The target was 6,7-dimethyl-8-ribityllumazine synthase from Chloroflexota.

Target sequence: MRLGKIIKGSRIGQDLRFAVVVAFFNEQITSKLLEGCIDGLVENGVKKDFITVVSVPGSLELGVVAKKMAGSYKYDAIICLGAVIKGETSHYDIVANWGAYSMTQAALDTGIPVILGYLTTENEEQAEARSGGSVGNKGYDAALTGIEMANLMKTLGNTER

Starting minibinder: MTLLERLFDYLREALAILDERYPDGDVTNDEYDEAAAEVSAASGLNEEEKIKFRLVVGAFRSIFAPR

The predicted pose of the binder on its target:
């Protein structure tokens, strides 16, 4: 069954503020995600001075820090960048699932978008492909989503009931 | 069941729709958003919960929509 119209946020980043929380674990991959994320924000009008970058040890810490940044209400969206490669840890499922749960709960608790620029892949080759390789850059995609979600929440706040 | 767990269930429904419609897994942002909106409209979520569902949908878009 087809719905009525879908409300979307624009990709105009002017005047928006972002916190980008990046995991050091798998730094070779996450540094490329960060690069793509910054490119995506700046190319769409976000001022570099309006971007705060926070480095955390690993993907498990993304949720705690995202919650802290979201709860400050100084940012229009929080973008989390991380990579968990299945072959690197016997605890892959826990790390992937726990991280996503905690980051998403932070968004529900604060109303501030939290974007998962988060790679969960079978191997390093897949992660490389998605961090500036043949498949694109998930950090860049996360930036675009962050802008859209920030603008969407402003729209929904103006028409909320 | 917590609100977040319920919202994850709805997201899983949207992903199942996407898997059926796009078996190659090459899902655009628009296709992902549309499937999520269809699930939301058919859900028992109230208006506040639907806004929170948009936060969940947005959080995961980069993971599940390659473009």

Every structure and binding outcome here was computed by a prediction model, not measured.

The first step changed the binder's third helix: Lys52 to Tyr, Arg61 to Leu and Ser62 to Phe. On the target, Lys52 had touched Leu108, Arg61 had bonded to Thr145 and Glu148, and Ser62 to Lys138 and Ala142. The way I see it, this was a large predicted loss for binding. No reliable pose emerged, though crowding by Phe and the loss of Arg's charge were plausible causes.

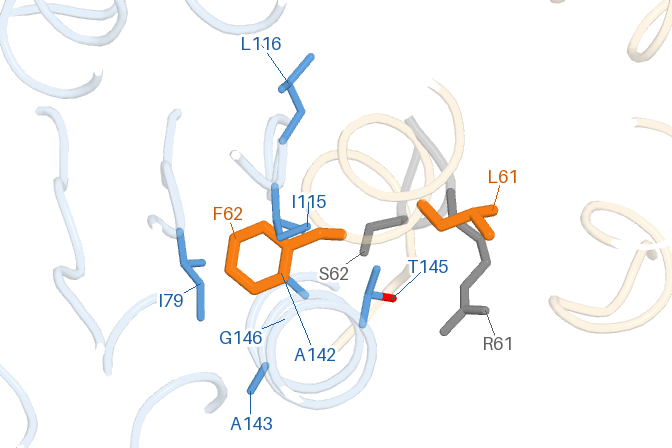
Ser62 to Phe and Arg61 to Leu overlaid on the earlier pose near target Ile115, Ala142 and Thr145, with old side chains gray, new ones orange and target residues blue. Here and below, any dashes link polar atoms that lie close in one sampled model; the discussion ignores those that don't recur across predictions.

Next came Ser62 to Pro alone, replacing the partner of target Lys138 and Ala142. Benchmarked against the starting design, it ranked higher for predicted binding and became the baseline. Pro kept the backbone hydrogen bond to Lys138 and nestled against target Ile115, Leu116, Ala142 and Thr145. A compact nonpolar ring apparently suited this largely hydrophobic spot.

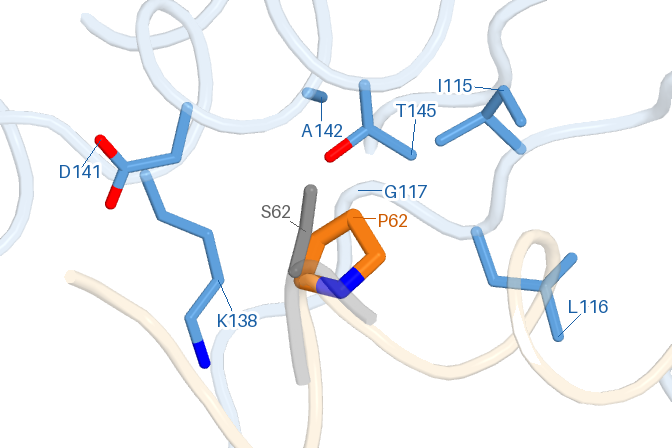
Ser62 to Pro, with target Ile115, Leu116, Lys138 and Ala142.

Glu47 to Met, Arg54 to Pro and Phe60 to Tyr followed. Glu47 had no steady partner, Arg54 had reached target Ile7's backbone and Leu152, and Phe60 had rested on target Ala100 and Leu116. Predicted affinity worsened sharply, with no dependable pose. Proline may have disrupted the middle of the helix, or Tyr may have buried an unpaired hydroxyl.

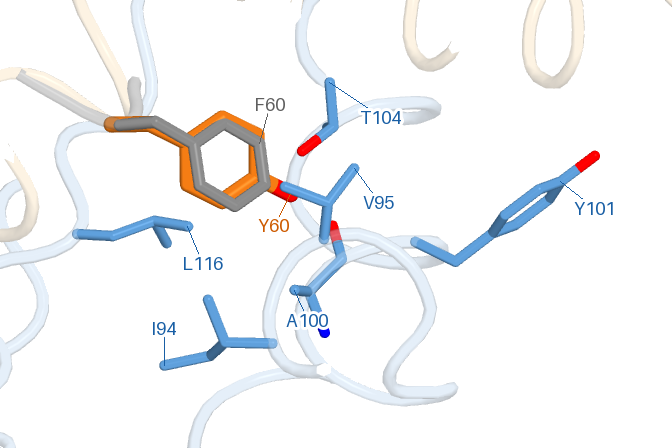
Phe60 to Tyr overlaid on the earlier pose near target Ala100 and Leu116.

In the binder's tail, Pro66 to Ser replaced a residue that only grazed target Lys138 and Asp141. Here's my read: probably a large gain in predicted affinity, and it was carried forward. Ser touched just as lightly, but the neighboring Ala65 gained a backbone hydrogen bond to Lys138. Removing the ring likely freed the tail to settle there.

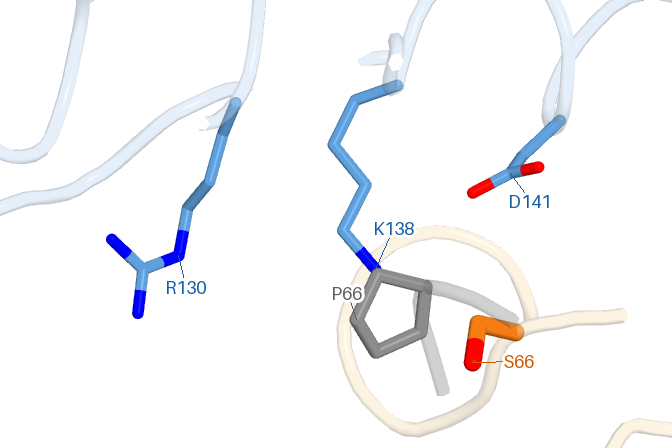
Pro66 to Ser, with target Lys138 and Asp141.

The next step combined Asn29 to Phe, Arg54 to Leu and Arg61 to Lys. Asn29 had no regular contact, while the arginines had engaged target Ile7 and Leu152, and Thr145 and Glu148, respectively. The variant's modelled grip was no tighter or looser, so the baseline stood. Phe reached target Asp141 and Lys preserved the salt bridge to Glu148, but the hydrogen bonds to Ile7 and Thr145 disappeared. Gains and losses may have cancelled.

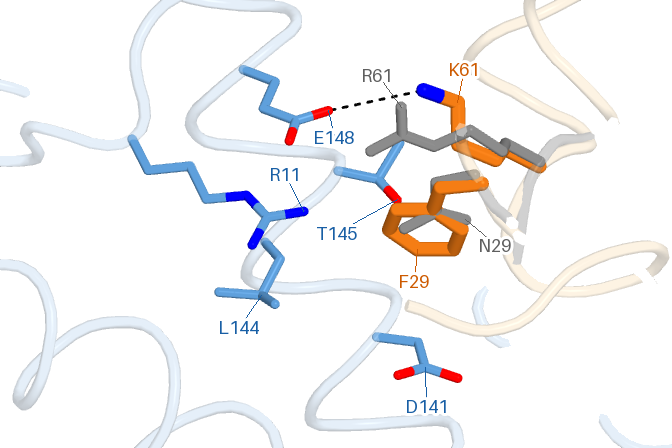
Arg61 to Lys and Asn29 to Phe, with target Asp141, Thr145 and Glu148.

Asn29 to Phe and Arg61 to Lys returned with Arg67 to Pro. Arg67 had lain on target Tyr140 and Leu144 and paired with Asp141. With these introduced, the binder was predicted to be neither tighter nor weaker, and none was kept. Pro touched Asp141 and Leu144 without the salt bridge, suggesting that this charge pair was dispensable.

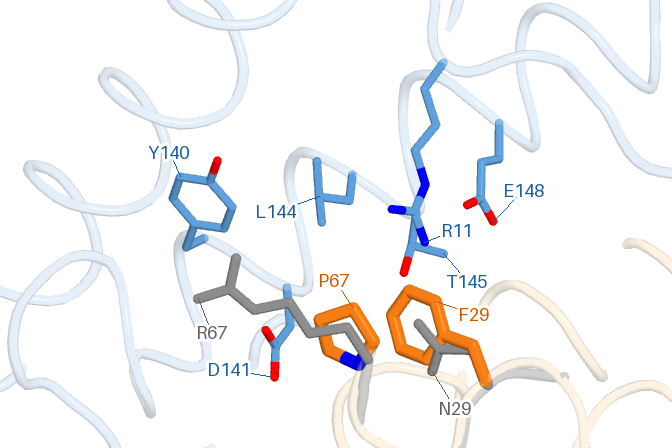
Arg67 to Pro and Asn29 to Phe, with target Tyr140, Asp141 and Leu144.

Then came Leu4 to Pro, Pro62 to Gly and Ile63 to Val. In the first helix, Leu4 had covered target Tyr101, Thr104, Gln105 and Leu108, while Pro62 had sat between target Ile115 and Ala142, and Ile63 on Leu116. To me, this was a heavy predicted loss for binding. Val still reached Leu116, but Pro4 retained only Leu108 and Gly only the Lys138 backbone bond. Reduced nonpolar packing was the likely cost.

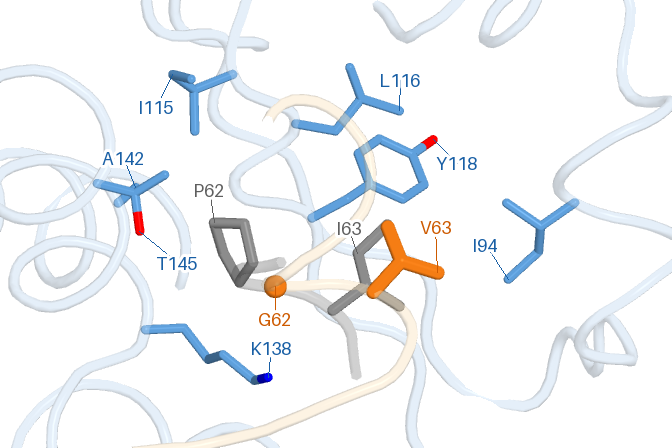
Pro62 to Gly and Ile63 to Val, with target Ile115, Leu116 and Lys138.

Glu34 to Asp, Glu38 to Lys and Arg61 to Gln came next. Both second-helix glutamates had touched target Arg2, Glu38 through a salt bridge, and Arg61 had paired with target Glu148. Against the baseline, the variant ranked lower for predicted binding. Gln still hydrogen-bonded to target Thr145, but both charge pairs vanished, and either loss could have mattered.

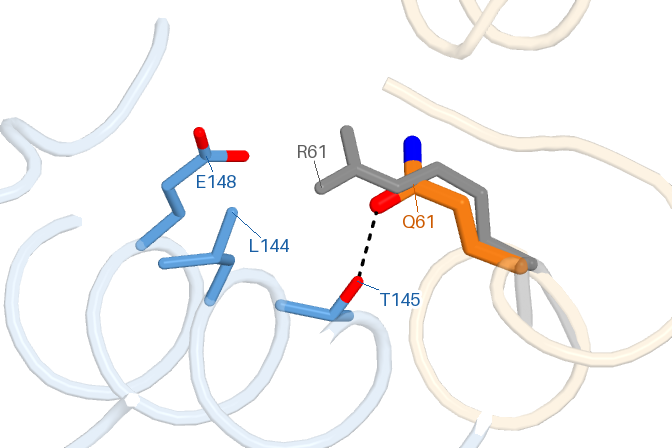
Arg61 to Gln, with target Thr145 and Glu148.

Another step tried Asp30 to Gln, Ile51 to Gly and Arg67 to Leu. On the target, Asp30 had brushed Lys8, Ile51 had met Met153 and Leu156, and Arg67 had paired with Asp141. Computed affinity fell steeply. Leu67 kept its neighbors, but Gln and Gly made no lasting contact, and binder Arg54 lost its partners too. I suspected Gly, which strips away packing and tends to loosen helices.

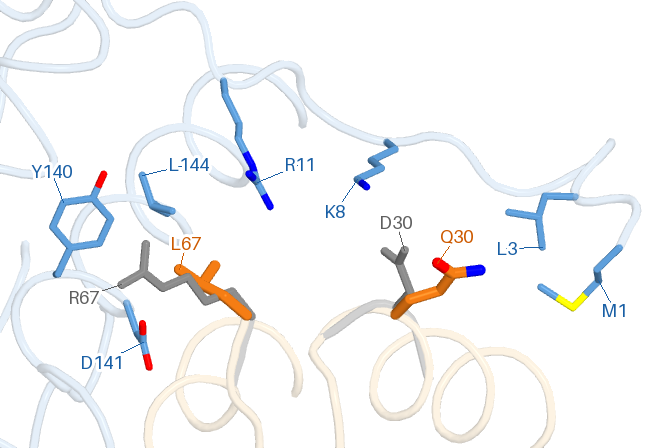
Arg67 to Leu and Asp30 to Gln, with target Lys8, Asp141 and Leu144.

Arg54 to Val, Val56 to Phe and Val57 to Ile all fell within the third helix. Arg54 had held target Ile7 and Leu152, Val56 had touched target Thr104, and Val57 had no stable partner. My read was probably a big drop in predicted affinity. Phe stayed on Thr104, but binder Leu4 lost Thr104, Gln105 and Leu108 as the first helix found contacts around target Tyr92. The bulky ring may have displaced that helix.

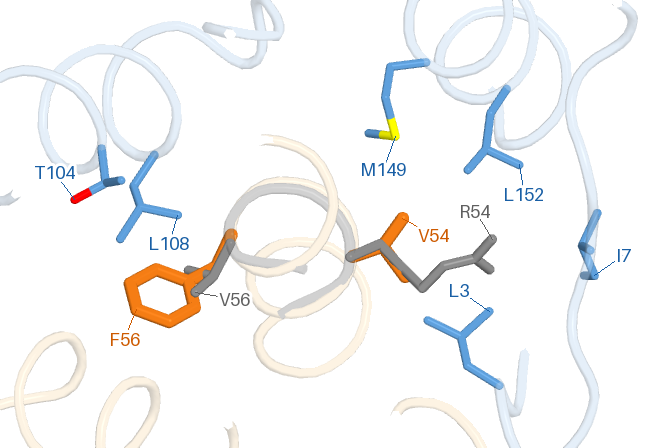
Arg54 to Val and Val56 to Phe, with target Ile7, Thr104 and Leu152.

Val56 to Asp then tested the contact with target Thr104 alone. The predicted grip was far looser, with no credible pose. Burying a carboxylate beside target Thr104 and Leu108 would probably cost hydration with no countercharge to repay it.

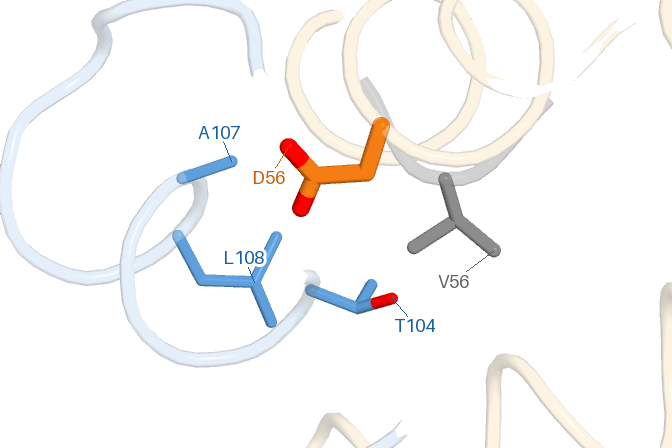
Val56 to Asp overlaid on the earlier pose near target Thr104, Ala107 and Leu108.

Phe8 to Leu replaced a first-helix ring lying on target Tyr101 and Thr104. The binder became neither tighter nor weaker in the prediction, so Phe stayed. Leu touched target Val95 and Tyr101, suggesting that nonpolar bulk sufficed without aromaticity.

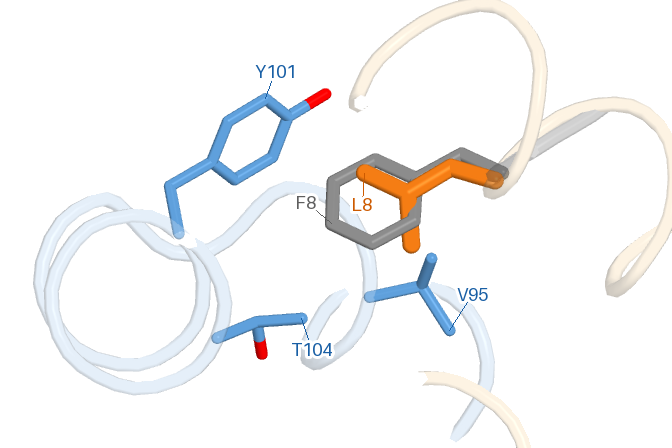
Phe8 to Leu, with target Val95, Tyr101 and Thr104.

Asn29 to Phe and Arg54 to Leu reappeared, now with Glu47 to Asp. Of the old residues, only Arg54 had steady partners, target Ile7 and Leu152. As I see it, this was a predicted gain for binding, and all three entered the baseline. Phe lay against target Asp141 and Leu144, Leu skimmed target Met149, Leu152 and Leu156, and Asp made no steady contact. Binder Ser66 also hydrogen-bonded to target Lys138. Unlike the similar earlier combination, this one retained Arg61, which may have helped, but no replacement was isolated.

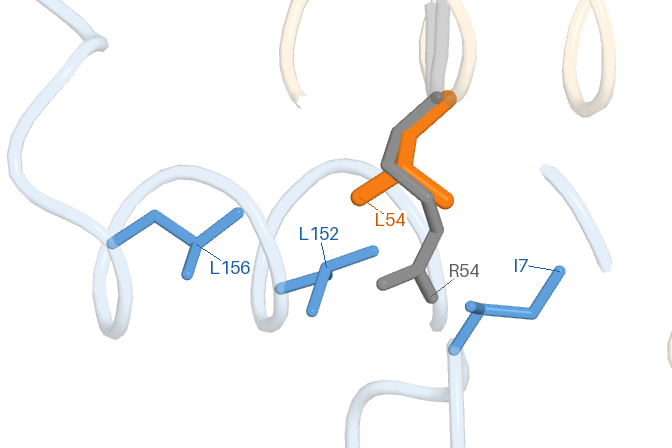
Arg54 to Leu, with target Ile7, Leu152 and Leu156.

Phe8 to Glu, Lys52 to Glu and Leu54 to Pro followed. On the target, Phe8 had covered Val95, Tyr101 and Thr104, Lys52 had touched Leu108, and Leu54 had lightly met Leu152. Compared with the baseline, the variant ranked far lower for predicted binding. The pose shifted, Glu8 hardly reached Tyr101, and binder Leu4 lost some packing. Charge on a hydrophobic patch and a mid-helix proline were both plausible causes.

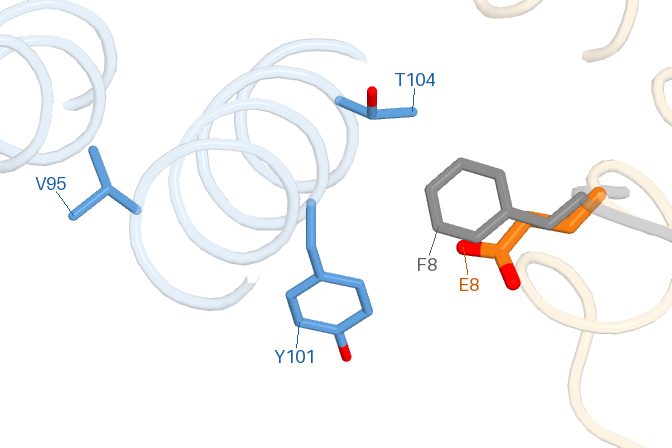
Phe8 to Glu, with target Val95, Tyr101 and Thr104.

Next were Leu4 to Trp, Ile51 to Val and Ala59 to Ile. Leu4 had spanned target Tyr101 to Leu108, Ile51 had touched target Leu156, and Ala59 had bonded backbone to backbone with target Leu116. Predicted affinity worsened. That bond survived and Val kept Leu156, but Trp missed Leu108, and binder Phe8 and Val56 lost contacts. The larger side chains perhaps crowded their neighbors.

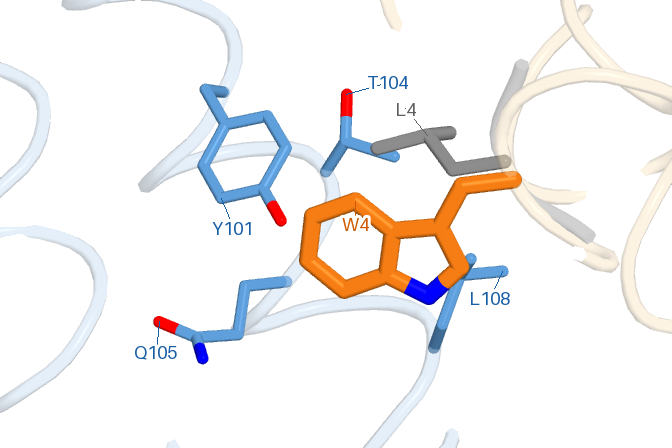
Leu4 to Trp, with target Tyr101, Thr104, Gln105 and Leu108.

Ala59 to Ser alone probed that same contact with target Leu116. My read was probably no real difference in predicted affinity, and Ala stayed. Ser kept the backbone bond and added a hydrogen bond to target Val114's backbone, which may merely have repaid the cost of burying its hydroxyl.

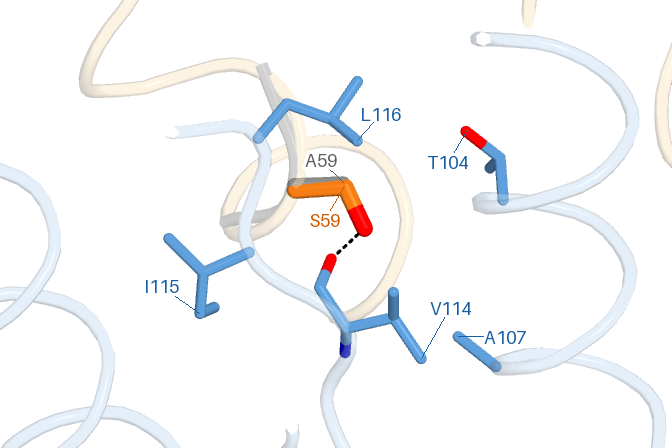
Ala59 to Ser, with target Val114 and Leu116.

Asp26 to Tyr, Val56 to Asn and Arg67 to Lys came together. Loop residue Asp26 had no steady partner, while Val56 had touched target Thr104 and Arg67 target Leu144. The modelled grip was much looser, and no trustworthy pose formed. Given the earlier Asp result, a polar group at binder position 56 was my main suspect.

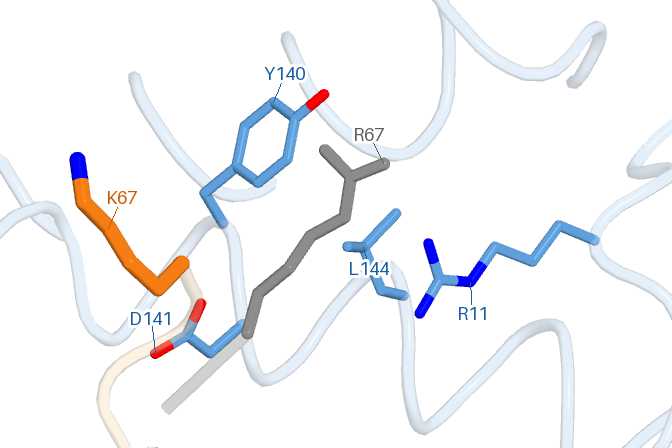
Arg67 to Lys overlaid on the earlier pose near target Asp141 and Leu144.

Then came Phe29 to Leu, Asp33 to Glu and Phe60 to Tyr. On the target, Phe29 had touched Asp141 and Leu144, Asp33 had sat near the like-charged Glu148, and Phe60 had contacted Ile94, Val95, Ala100, Thr104 and Leu116. Once these were introduced, the binder was predicted to be far weaker. Leu lost Phe29's partners, Glu remained near Glu148, and Tyr lost Ile94 and Val95. Its hydroxyl may have been unwelcome there, though it was never tested alone.

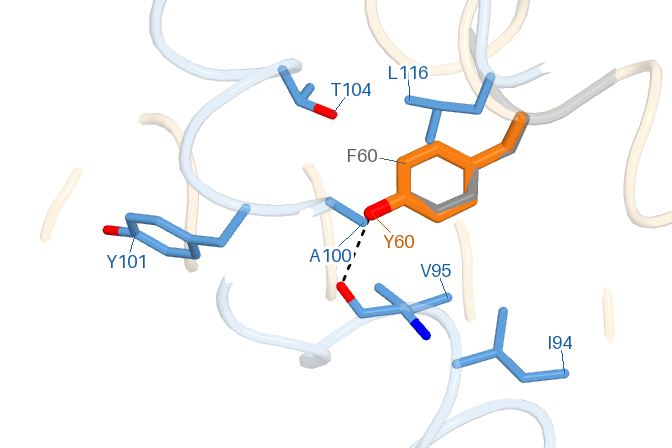
Phe60 to Tyr, with target Ile94, Val95, Ala100 and Leu116.

Asp30 to Gln, now by itself, replaced a residue salt-bridged to target Lys8. I saw it as a non-event for predicted binding, and the baseline stood. Gln made no steady contact, so that bridge probably contributed little.

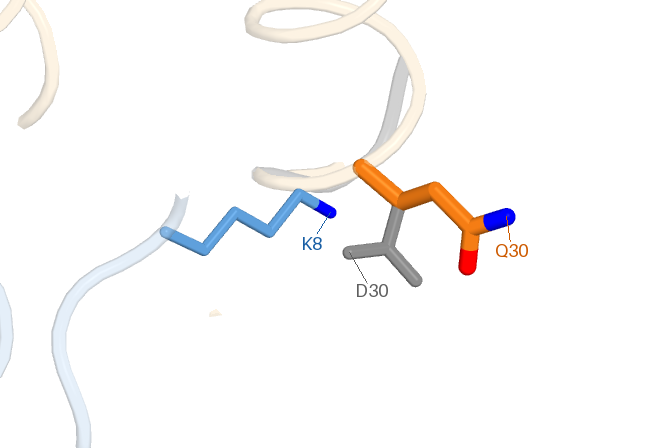
Asp30 to Gln, with target Lys8.

The best design carried Asn29 to Phe, Glu47 to Asp, Arg54 to Leu, Ser62 to Pro and Pro66 to Ser. It ranked far above the start for predicted binding, with a confidently modelled interface.

Final sequence: MTLLERLFDYLREALAILDERYPDGDVTFDEYDEAAAEVSAASGLNDEEKIKFLLVVGAFRPIFASR

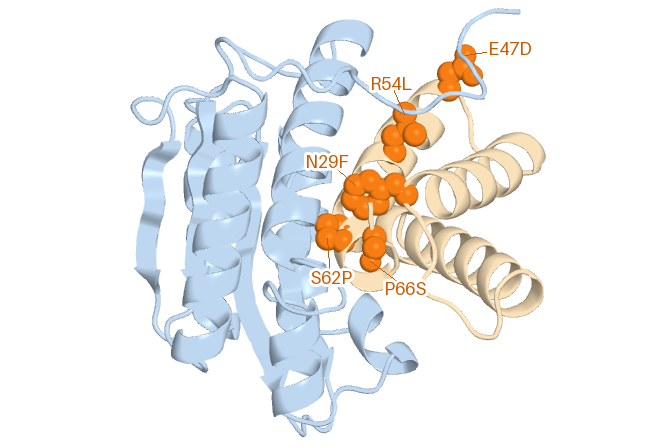
The final complex, with the target pale blue, the binder pale orange and the changed side chains as orange spheres.

Overall, the predictions favored nonpolar packing from the binder's first and third helices. That meant Leu4 and either Phe or Leu at position 8 around target Tyr101, Val56 on target Thr104, and Phe60 between target Ile94 and Leu116. Binder Ile51 and the never-varied Leu55 covered target Leu156 and Leu108, respectively. Binder position 59 accepted Ala or Ser beside target Leu116's backbone, position 62 favored compact Pro, and Ser66 seemed to let the tail bond to target Lys138. A positive charge at binder position 61 suited target Glu148, whereas the salt bridges from binder positions 30 and 67 looked optional.

The clearest thing to avoid was Asp at binder position 56. On evidence from combined replacements only, the predictions also disfavored Asn or Phe there, Pro at 4 or 54, Gly at 51 or 62, Glu at 8, Tyr at 60, and extra bulk at 4, 59 or 62.